Target, a sensor of an ECF-type sigma factor from Chitinophagaceae: MTKKLLFISLFLLSVFFGTAQPGKVNKTEAIRIAFITRQLNLTPQESQKFWPVYNVYIDELKQVRKSHDEVDDEILFEETILQVRKKYRVEFKKILADDGRVNRTFTVERSFREMLRKELENRKKARQQANRYQ

Starting nanobody, numbered sequentially rather than by an antibody scheme: QVQLQESGGGLVQAGGSLRLSCAASGTILSTAYTGWYRQAPGKERELVAGITTSGVKLYADSVKSRFTISRDNAKNTVYLQMNSLKPEDTAVYYCAAYEVTRDSRSYWGQGTQVTVSS

Here is the predicted structure of the unmutated complex.
Amino acid sequence: MTKKLLFISLFLLSVFFGTAQPGKVNKTEAIRIAFITRQLNLTPQESQKFWPVYNVYIDELKQVRKSHDEVDDEILFEETILQVRKKYRVEFKKILADDGRVNRTFTVERSFREMLRKELENRKKARQQANRYQ
Amino acid sequence: QVQLQESGGGLVQAGGSLRLSCAASGTILSTAYTGWYRQAPGKERELVAGITTSGVKLYADSVKSRFTISRDNAKNTVYLQMNSLKPEDTAVYYCAAYEVTRDSRSYWGQGTQVTVSS
């Protein structure tokens, strides 16, 4: 509650002062959440349980990547990522109860990046076509 | 103002044991990834053992089964139990913590020397 109220208050202050552009990071995150929710076919009840766990999982992976940047040991990095994924496979199974969707949780970030890549390609083609008719 | 303080290093004969401690202030280690690293003269720093926020433990192959990482949340301290020590384990041992936040700063202790004599 308090963190949500703080975010809302900061956003309203930004609007009143008219100086901040707070939306791009939040907009991209909202698109990512919507995409993954759809890709996993999450019900509203599953989403409420899934997203807190998934966010902690993603944060753990980021921490592991940062710790690996301090050393050059790719095998240990891959082993660590695997161990984290194995732990969270158990947690995701408790929420989703469907092995197919559980397995897909480990590929949805790649799917999201691919969706963004296709969208950029489509915008590039549309711009090229518009220029051709000038 | 995050501080990590290593202790427990020293001189030990091969086959002996040491327990390293990493006590933290200014951060809570149960909310951070904590790693033990070591560096011998003329060699690159290597990750020896790590413990994630959710308690996943990892070990380099060279220390697997001989070293055990653990966390005591009440003392805000991470330990490295080192058994069956070998001369090849001689190095300065560092603890490092990586917090969850986007600011992504790593925090390092000053290091503790471990010397294993044959």

All structures and binding effects here are computed, and only experiments could confirm them.

## Mutant 1

Problem: The starting nanobody is the first reference. Determine whether T52K retains, exceeds or falls short of its predicted binding.

Solution: It falls far short. Binder Thr52, in CDR2, only grazes target Glu60, Val64 and Val84, and with lysine the model finds no reliable complex. The nearby glutamate might seem to invite a positive charge, but the space probably cannot hold so long a side chain.

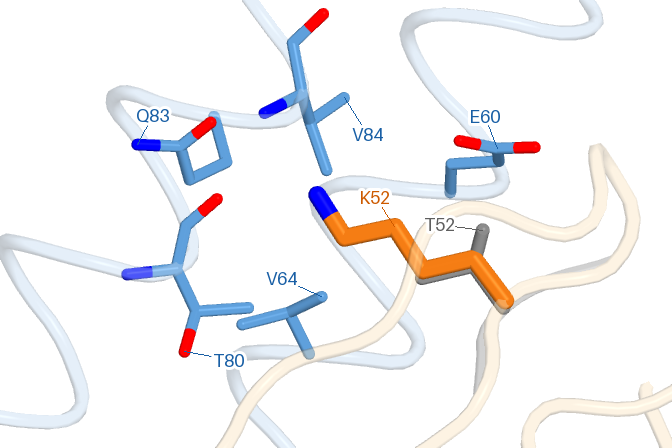
T52K overlaid on the reference pose near target Glu60, Val64 and Val84, with the old side chain gray, the new one orange and target residues blue. Throughout, dashed lines are the polar contacts of just the one model drawn; the text goes by what most predictions agree on, which may be fewer bonds.

## Mutant 2

Problem: Is predicted binding impaired by L58E?

Solution: Yes, severely. Binder Leu58, in CDR2, rests against Leu76 and Thr80 on a target helix, whereas the mutant has no dependable placement. Glutamate likely spoils a hydrophobic contact while bringing negative charge toward target Glu79.

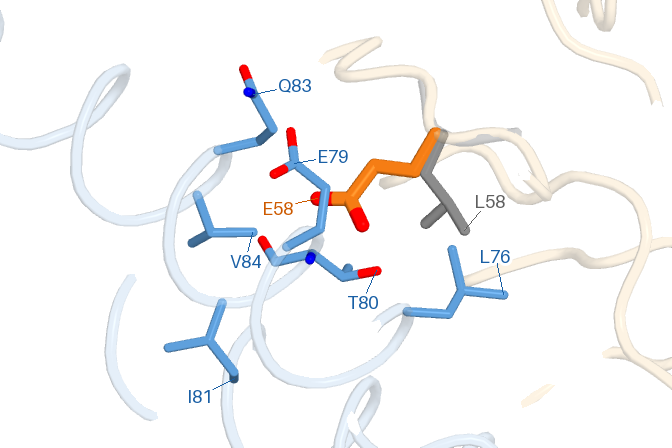
L58E overlaid on the reference pose near target Leu76, Glu79 and Thr80.

## Mutant 3

Problem: Report the expected binding outcome of Y59D.

Solution: It is likely comparable to the reference, which stays in place. Binder Tyr59 only brushes target Leu76, as does aspartate. Although it adjoins binder Leu58, this position seems to lie outside the working interface.

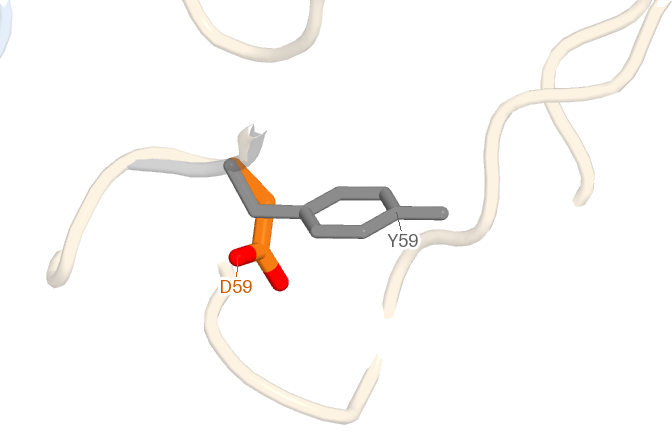
Y59D, with no target residue close enough to draw.

## Mutant 4

Problem: Determine how Y33M compares with the reference in predicted binding.

Solution: It far exceeds it and becomes the reference. Binder Tyr33, in CDR1, lies against target Gln63 and Ser67; methionine keeps both contacts and also reaches Val64. Elsewhere, binder Arg45 gains a salt bridge with target Glu70, and binder Thr52 settles against target Glu60. A slimmer, flexible hydrophobic side chain may let the whole nanobody sit more snugly on this helix.

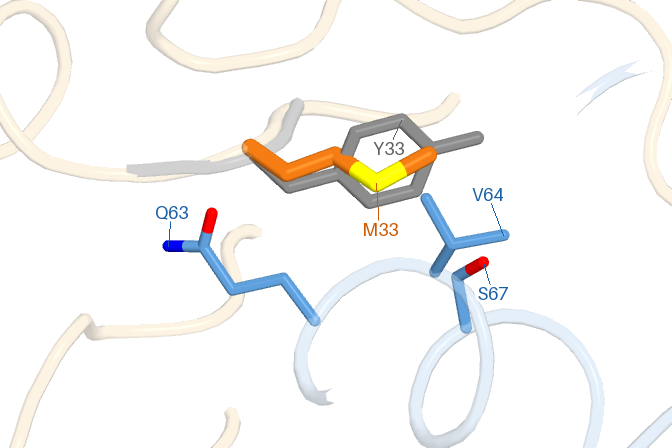
Y33M beside target Gln63, Val64 and Ser67.

## Mutant 5

Problem: Do V100H, S104E and S106D together impair predicted binding?

Solution: No, it is preserved, and the reference is unchanged. In CDR3, binder His100 leans on target Asp59 and Gln63 just as valine does. Positions 104 and 106 hardly reach target Lys66 before or after, so the new acids find no firm partner. A salt bridge from binder Lys64 to target Glu79 disappears without evident net cost.

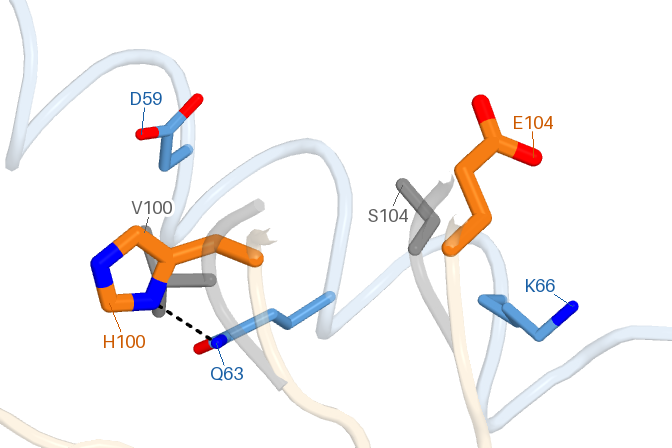
V100H and S104E near target Asp59, Gln63 and Lys66, with the old binder overlaid on the new pose.

## Mutant 6

Problem: Report the expected binding outcome of Y98E.

Solution: It is likely impaired, so the mutation is dropped. Binder Tyr98, in CDR3, lies against target Lys66 and Ser67 and makes a backbone hydrogen bond to Gln63. Glutamate keeps the packing but loses that bond and sits near the like-charged target Glu70. Binder Leu47 also loses contact with target His68. New contacts from binder Val100 and Ser106 to target Lys66 apparently cannot offset these costs.

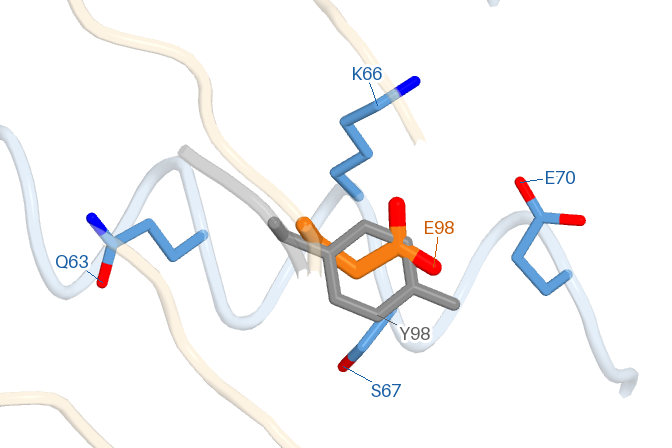
Y98E near target Gln63, Lys66, Ser67 and Glu70, with the old binder overlaid on the new pose.

## Mutant 7

Problem: Determine whether S54V, Y59V and S104D together retain, exceed or fall short of the reference's predicted binding.

Solution: They fall far short, giving no credible complex. Binder Ser54, in CDR2, hydrogen-bonds to target Glu60 and has a backbone hydrogen bond to Lys87, while binder Tyr59 and Ser104 scarcely meet the target. Losing the serine hydroxyl is the likeliest cause, though it is not tested alone.

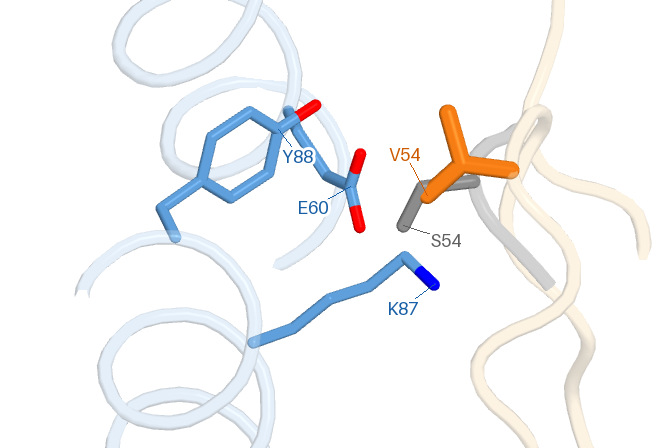
S54V overlaid on the reference pose near target Glu60, Lys87 and Tyr88.

## Mutant 8

Problem: Is predicted binding impaired by combining M33L, S54V and V100S?

Solution: Yes, greatly, and no convincing arrangement emerges. Branched leucine may fit target Gln63, Val64 and Ser67 less well than binder Met33 does, and serine offers target Asp59 and Gln63 less surface than binder Val100. Sharing S54V with mutant 7 adds to the suspicion on that mutation without proving it responsible.

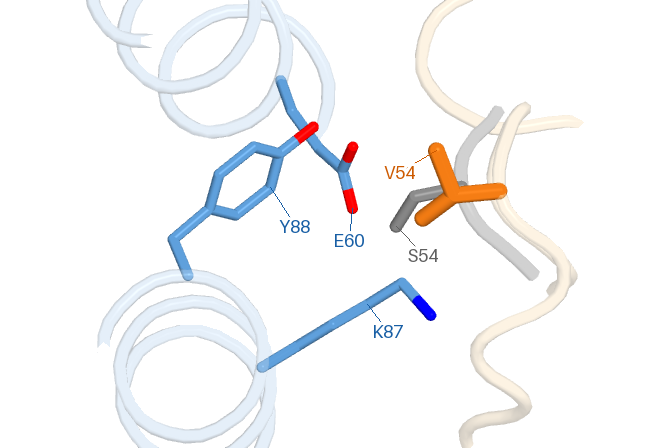
S54V overlaid on the reference pose beside target Glu60, Lys87 and Tyr88.

## Mutant 9

Problem: Report the expected binding outcome of T52R.

Solution: It is likely much weaker than the reference. Binder Thr52 now both touches and hydrogen-bonds to target Glu60, but with arginine the model cannot place the nanobody reliably. As with lysine, the space between the target helices appears too tight for a long, charged side chain.

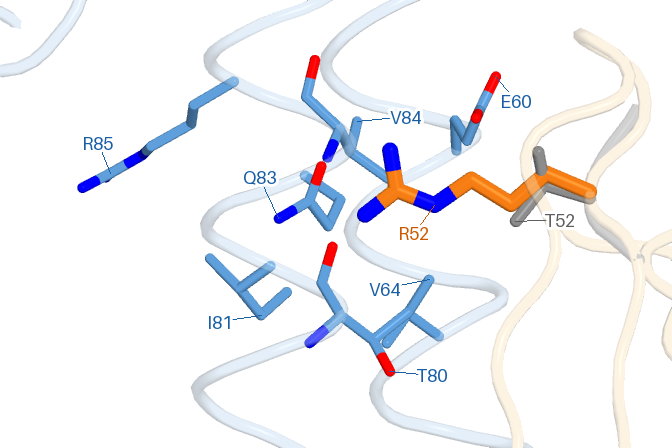
T52R overlaid on the reference pose near target Glu60, Val64, Thr80 and Val84.

## Mutant 10

Problem: Determine how the predicted binding of Y59R compares with the reference.

Solution: It is about the same, and the reference stands. Arginine, like binder Tyr59, only skims target Leu76, so this position seems to accept either charge. The bridge from binder Lys64 to target Glu79 is again lost with little effect.

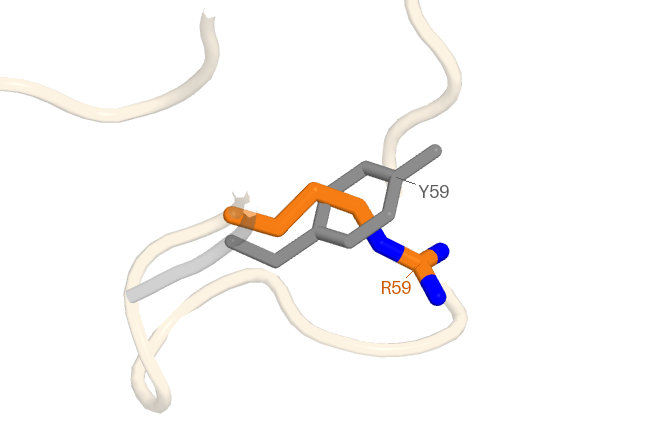
Y59R, with no target residue near enough to show.

## Mutant 11

Problem: Does T31A impair predicted binding?

Solution: Yes, by a wide margin. Binder residue 31, in CDR1, has only marginal contact with target Gln63 as either threonine or alanine, and binder Leu47 loses its contact with target His68. These changes do not explain so large a drop. Threonine may help shape the loop.

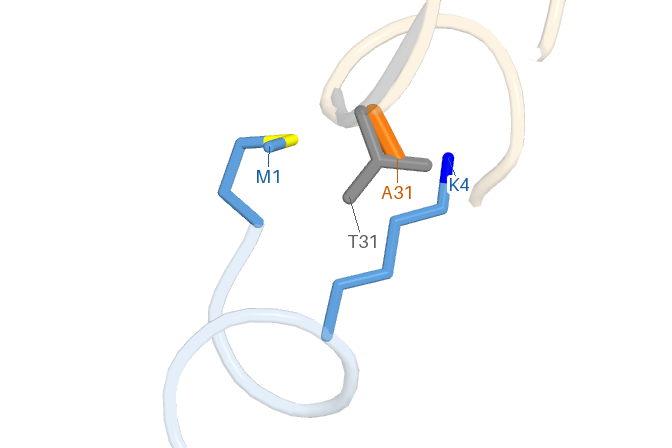
T31A with target Met1 and Lys4, the old binder overlaid on the new pose.

## Mutant 12

Problem: Report the expected binding outcome of Y59H.

Solution: It is likely comparable and is not adopted. Histidine keeps the faint contact of binder Tyr59 with target Leu76. Once more, the bridge between binder Lys64 and target Glu79 vanishes and appears dispensable.

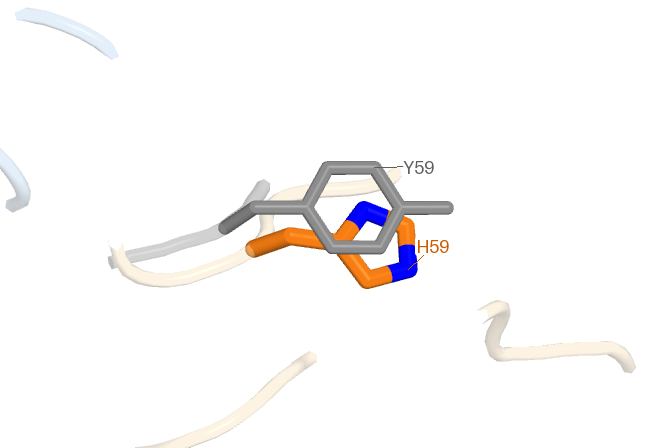
Y59H, with no target residue within drawing range.

## Mutant 13

Problem: Determine whether Y98R retains, exceeds or falls short of the reference's predicted binding.

Solution: It falls far short, with no trustworthy complex. Arginine removes the ring of binder Tyr98 from target Lys66 and Ser67 and may be repelled by that lysine. Since glutamate also fares poorly, a neutral aromatic seems to suit this spot better than either charge.

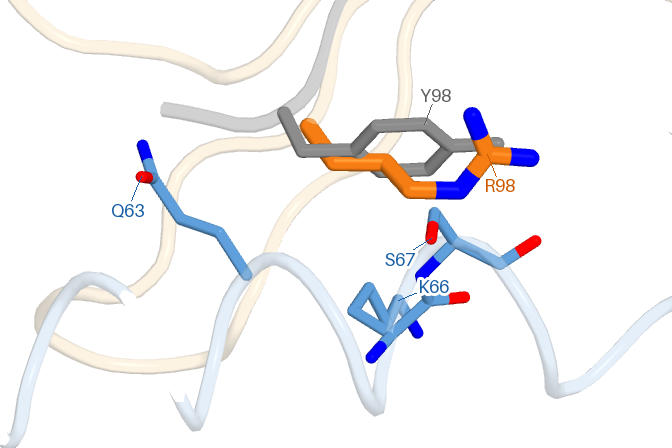
Y98R overlaid on the reference pose near target Gln63, Lys66 and Ser67.

## Mutant 14

Problem: Is predicted binding impaired by E99P?

Solution: Not at all; it is enhanced, and this mutant, which retains Y33M, becomes the reference. Binder residue 99 only grazes target Gln63 before and after, so contacts do not account for the gain. Proline may stiffen CDR3 in a useful shape, or removing a negative charge may help opposite an acidic stretch of the target.

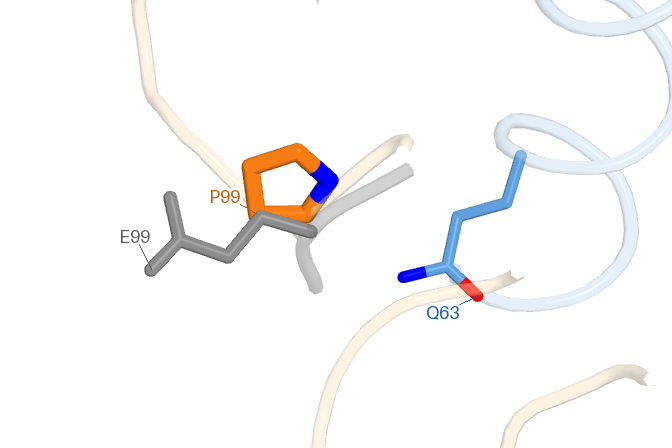
E99P beside target Gln63.

## Mutant 15

Problem: Report the expected binding outcome of Y59F.

Solution: It is likely on a par with the reference, which is kept. Phenylalanine brushes target Leu76 as lightly as binder Tyr59 does, suggesting that the tyrosine hydroxyl contributes little.

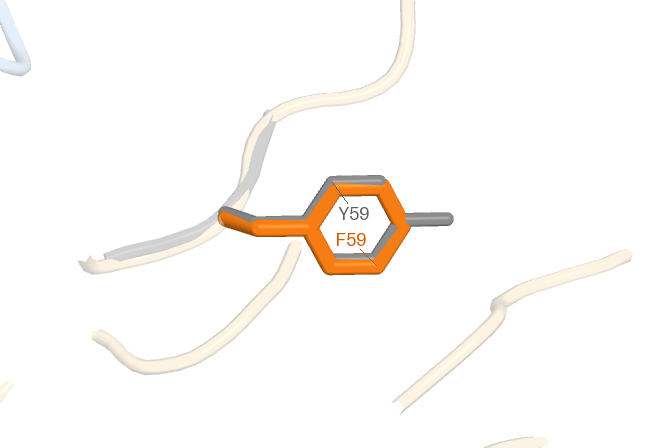
Y59F, with no target residue close enough to appear.

## Mutant 16

Problem: Determine how T53P, V100D and T101S together compare with the reference in predicted binding.

Solution: They exceed it, and all three enter the new reference. In CDR2, binder Pro53 trades threonine's hydrogen bond to target Glu60 for packing against Glu60 and Gln63. In CDR3, Asp100 largely gives up valine's contacts with target Asp59 and Gln63, but Ser101 bonds to Asp59 through both backbone and side chain, where threonine has no steady contact.

Binder Pro99 also gains a backbone hydrogen bond to target Gln63, while binder Met33 and Leu47 lose contact with target Val64 and Leu76, respectively. The new bonds plausibly outweigh the losses, but no single mutation can be credited.

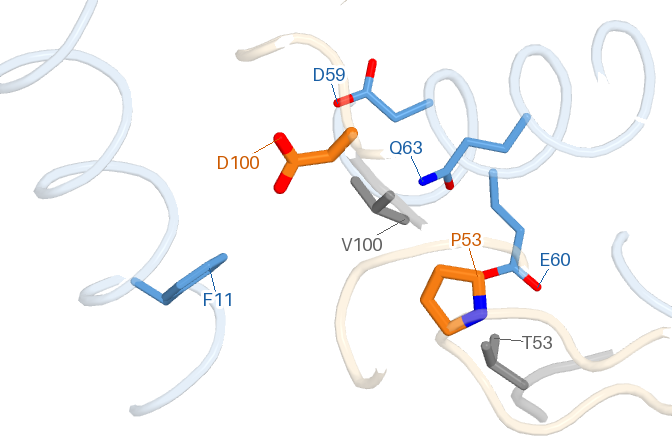
T53P and V100D near target Asp59, Glu60 and Gln63.

## Mutant 17

Problem: Do M33L, T52W and S54Y together impair predicted binding?

Solution: Yes, drastically; the model settles on no reliable complex. In the reference, binder Thr52 and Ser54 both hydrogen-bond to target Glu60, and Ser54 also nestles against target Lys87 and Tyr88. Two large rings probably overcrowd this site. Leucine may also disturb the contacts of binder Met33 with target Gln63 and Ser67, but the effects cannot be separated.

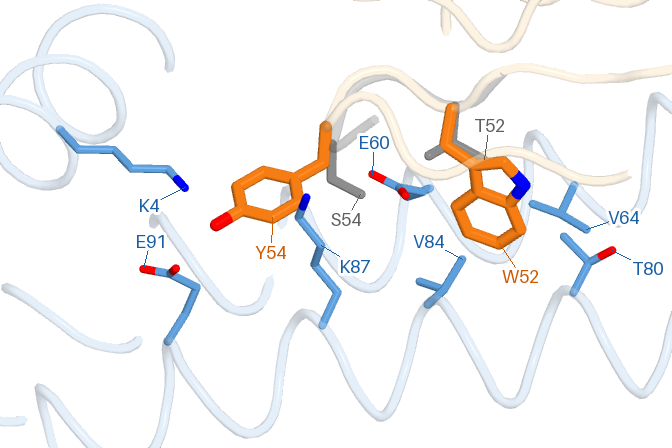
S54Y and T52W overlaid on the reference pose near target Glu60, Val64, Val84 and Lys87.

## Mutant 18

Problem: Report the expected binding outcome of T52S, S54T and R102T together.

Solution: It is likely impaired, so none is kept. Binder Ser52 preserves the contacts with target Glu60. Binder Thr54 hydrogen-bonds to target Glu60 and Lys87 but lacks serine's backbone bond to Glu60 and its packing on Lys87 and Tyr88. Binder Val56 also loses contact with target Lys87, while binder residue 102 has no steady contact either way. Even a shifted methyl group may unsettle CDR2, although the cause is not isolated.

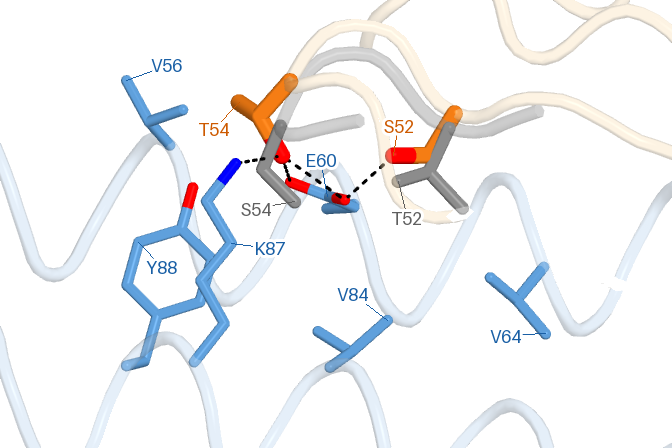
S54T and T52S near target Glu60, Val64, Val84, Lys87 and Tyr88.

## What the target wants

The best design is mutant 16, which carries Y33M, T53P, E99P, V100D and T101S and is predicted to bind far better than the start, with a confidently modelled interface.

Its sequence: QVQLQESGGGLVQAGGSLRLSCAASGTILSTAMTGWYRQAPGKERELVAGITPSGVKLYADSVKSRFTISRDNAKNTVYLQMNSLKPEDTAVYYCAAYPDSRDSRSYWGQGTQVTVSS

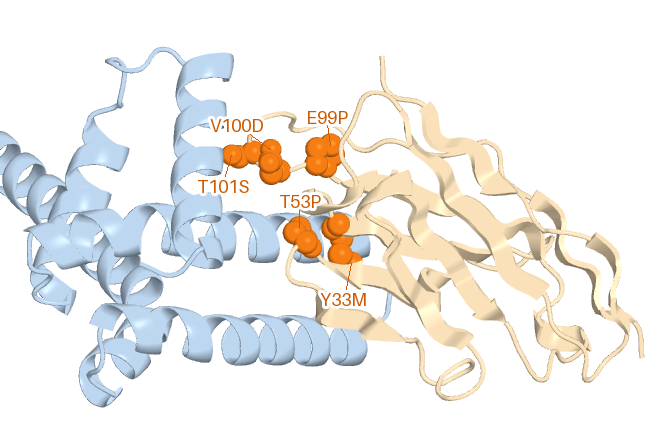
The final complex, with the target pale blue, the binder pale orange and side chains that differ from the start as orange spheres.

The predictions favor small hydroxyl-bearing side chains, Thr52 and Ser54 on the binder, around target Glu60 and Lys87. They favor flexible Met33 against target Gln63 and Ser67, and aromatic Tyr98 against target Lys66 and Ser67. Hydrophobic binder Val56 and Leu58 cover the target helix from Leu76 to Lys87, while framework Tyr37, Arg45 and Leu47 hold the target stretch from Ser67 to Val71.

Proline is favored at binder position 99, possibly for loop shape. Binder Pro53, Asp100 and Ser101 are supported only as a set, with the serine bonding to target Asp59. Binder position 59 accepts varied single substitutions but gains nothing from them.

The predictions argue against long or bulky side chains at binder position 52, glutamate at 58, either charge at 98 and alanine at 31. Replacing binder Ser54 also looks risky, though it is tested only in combinations. Against this target, close fit appears to matter more than adding a charge to match a nearby one.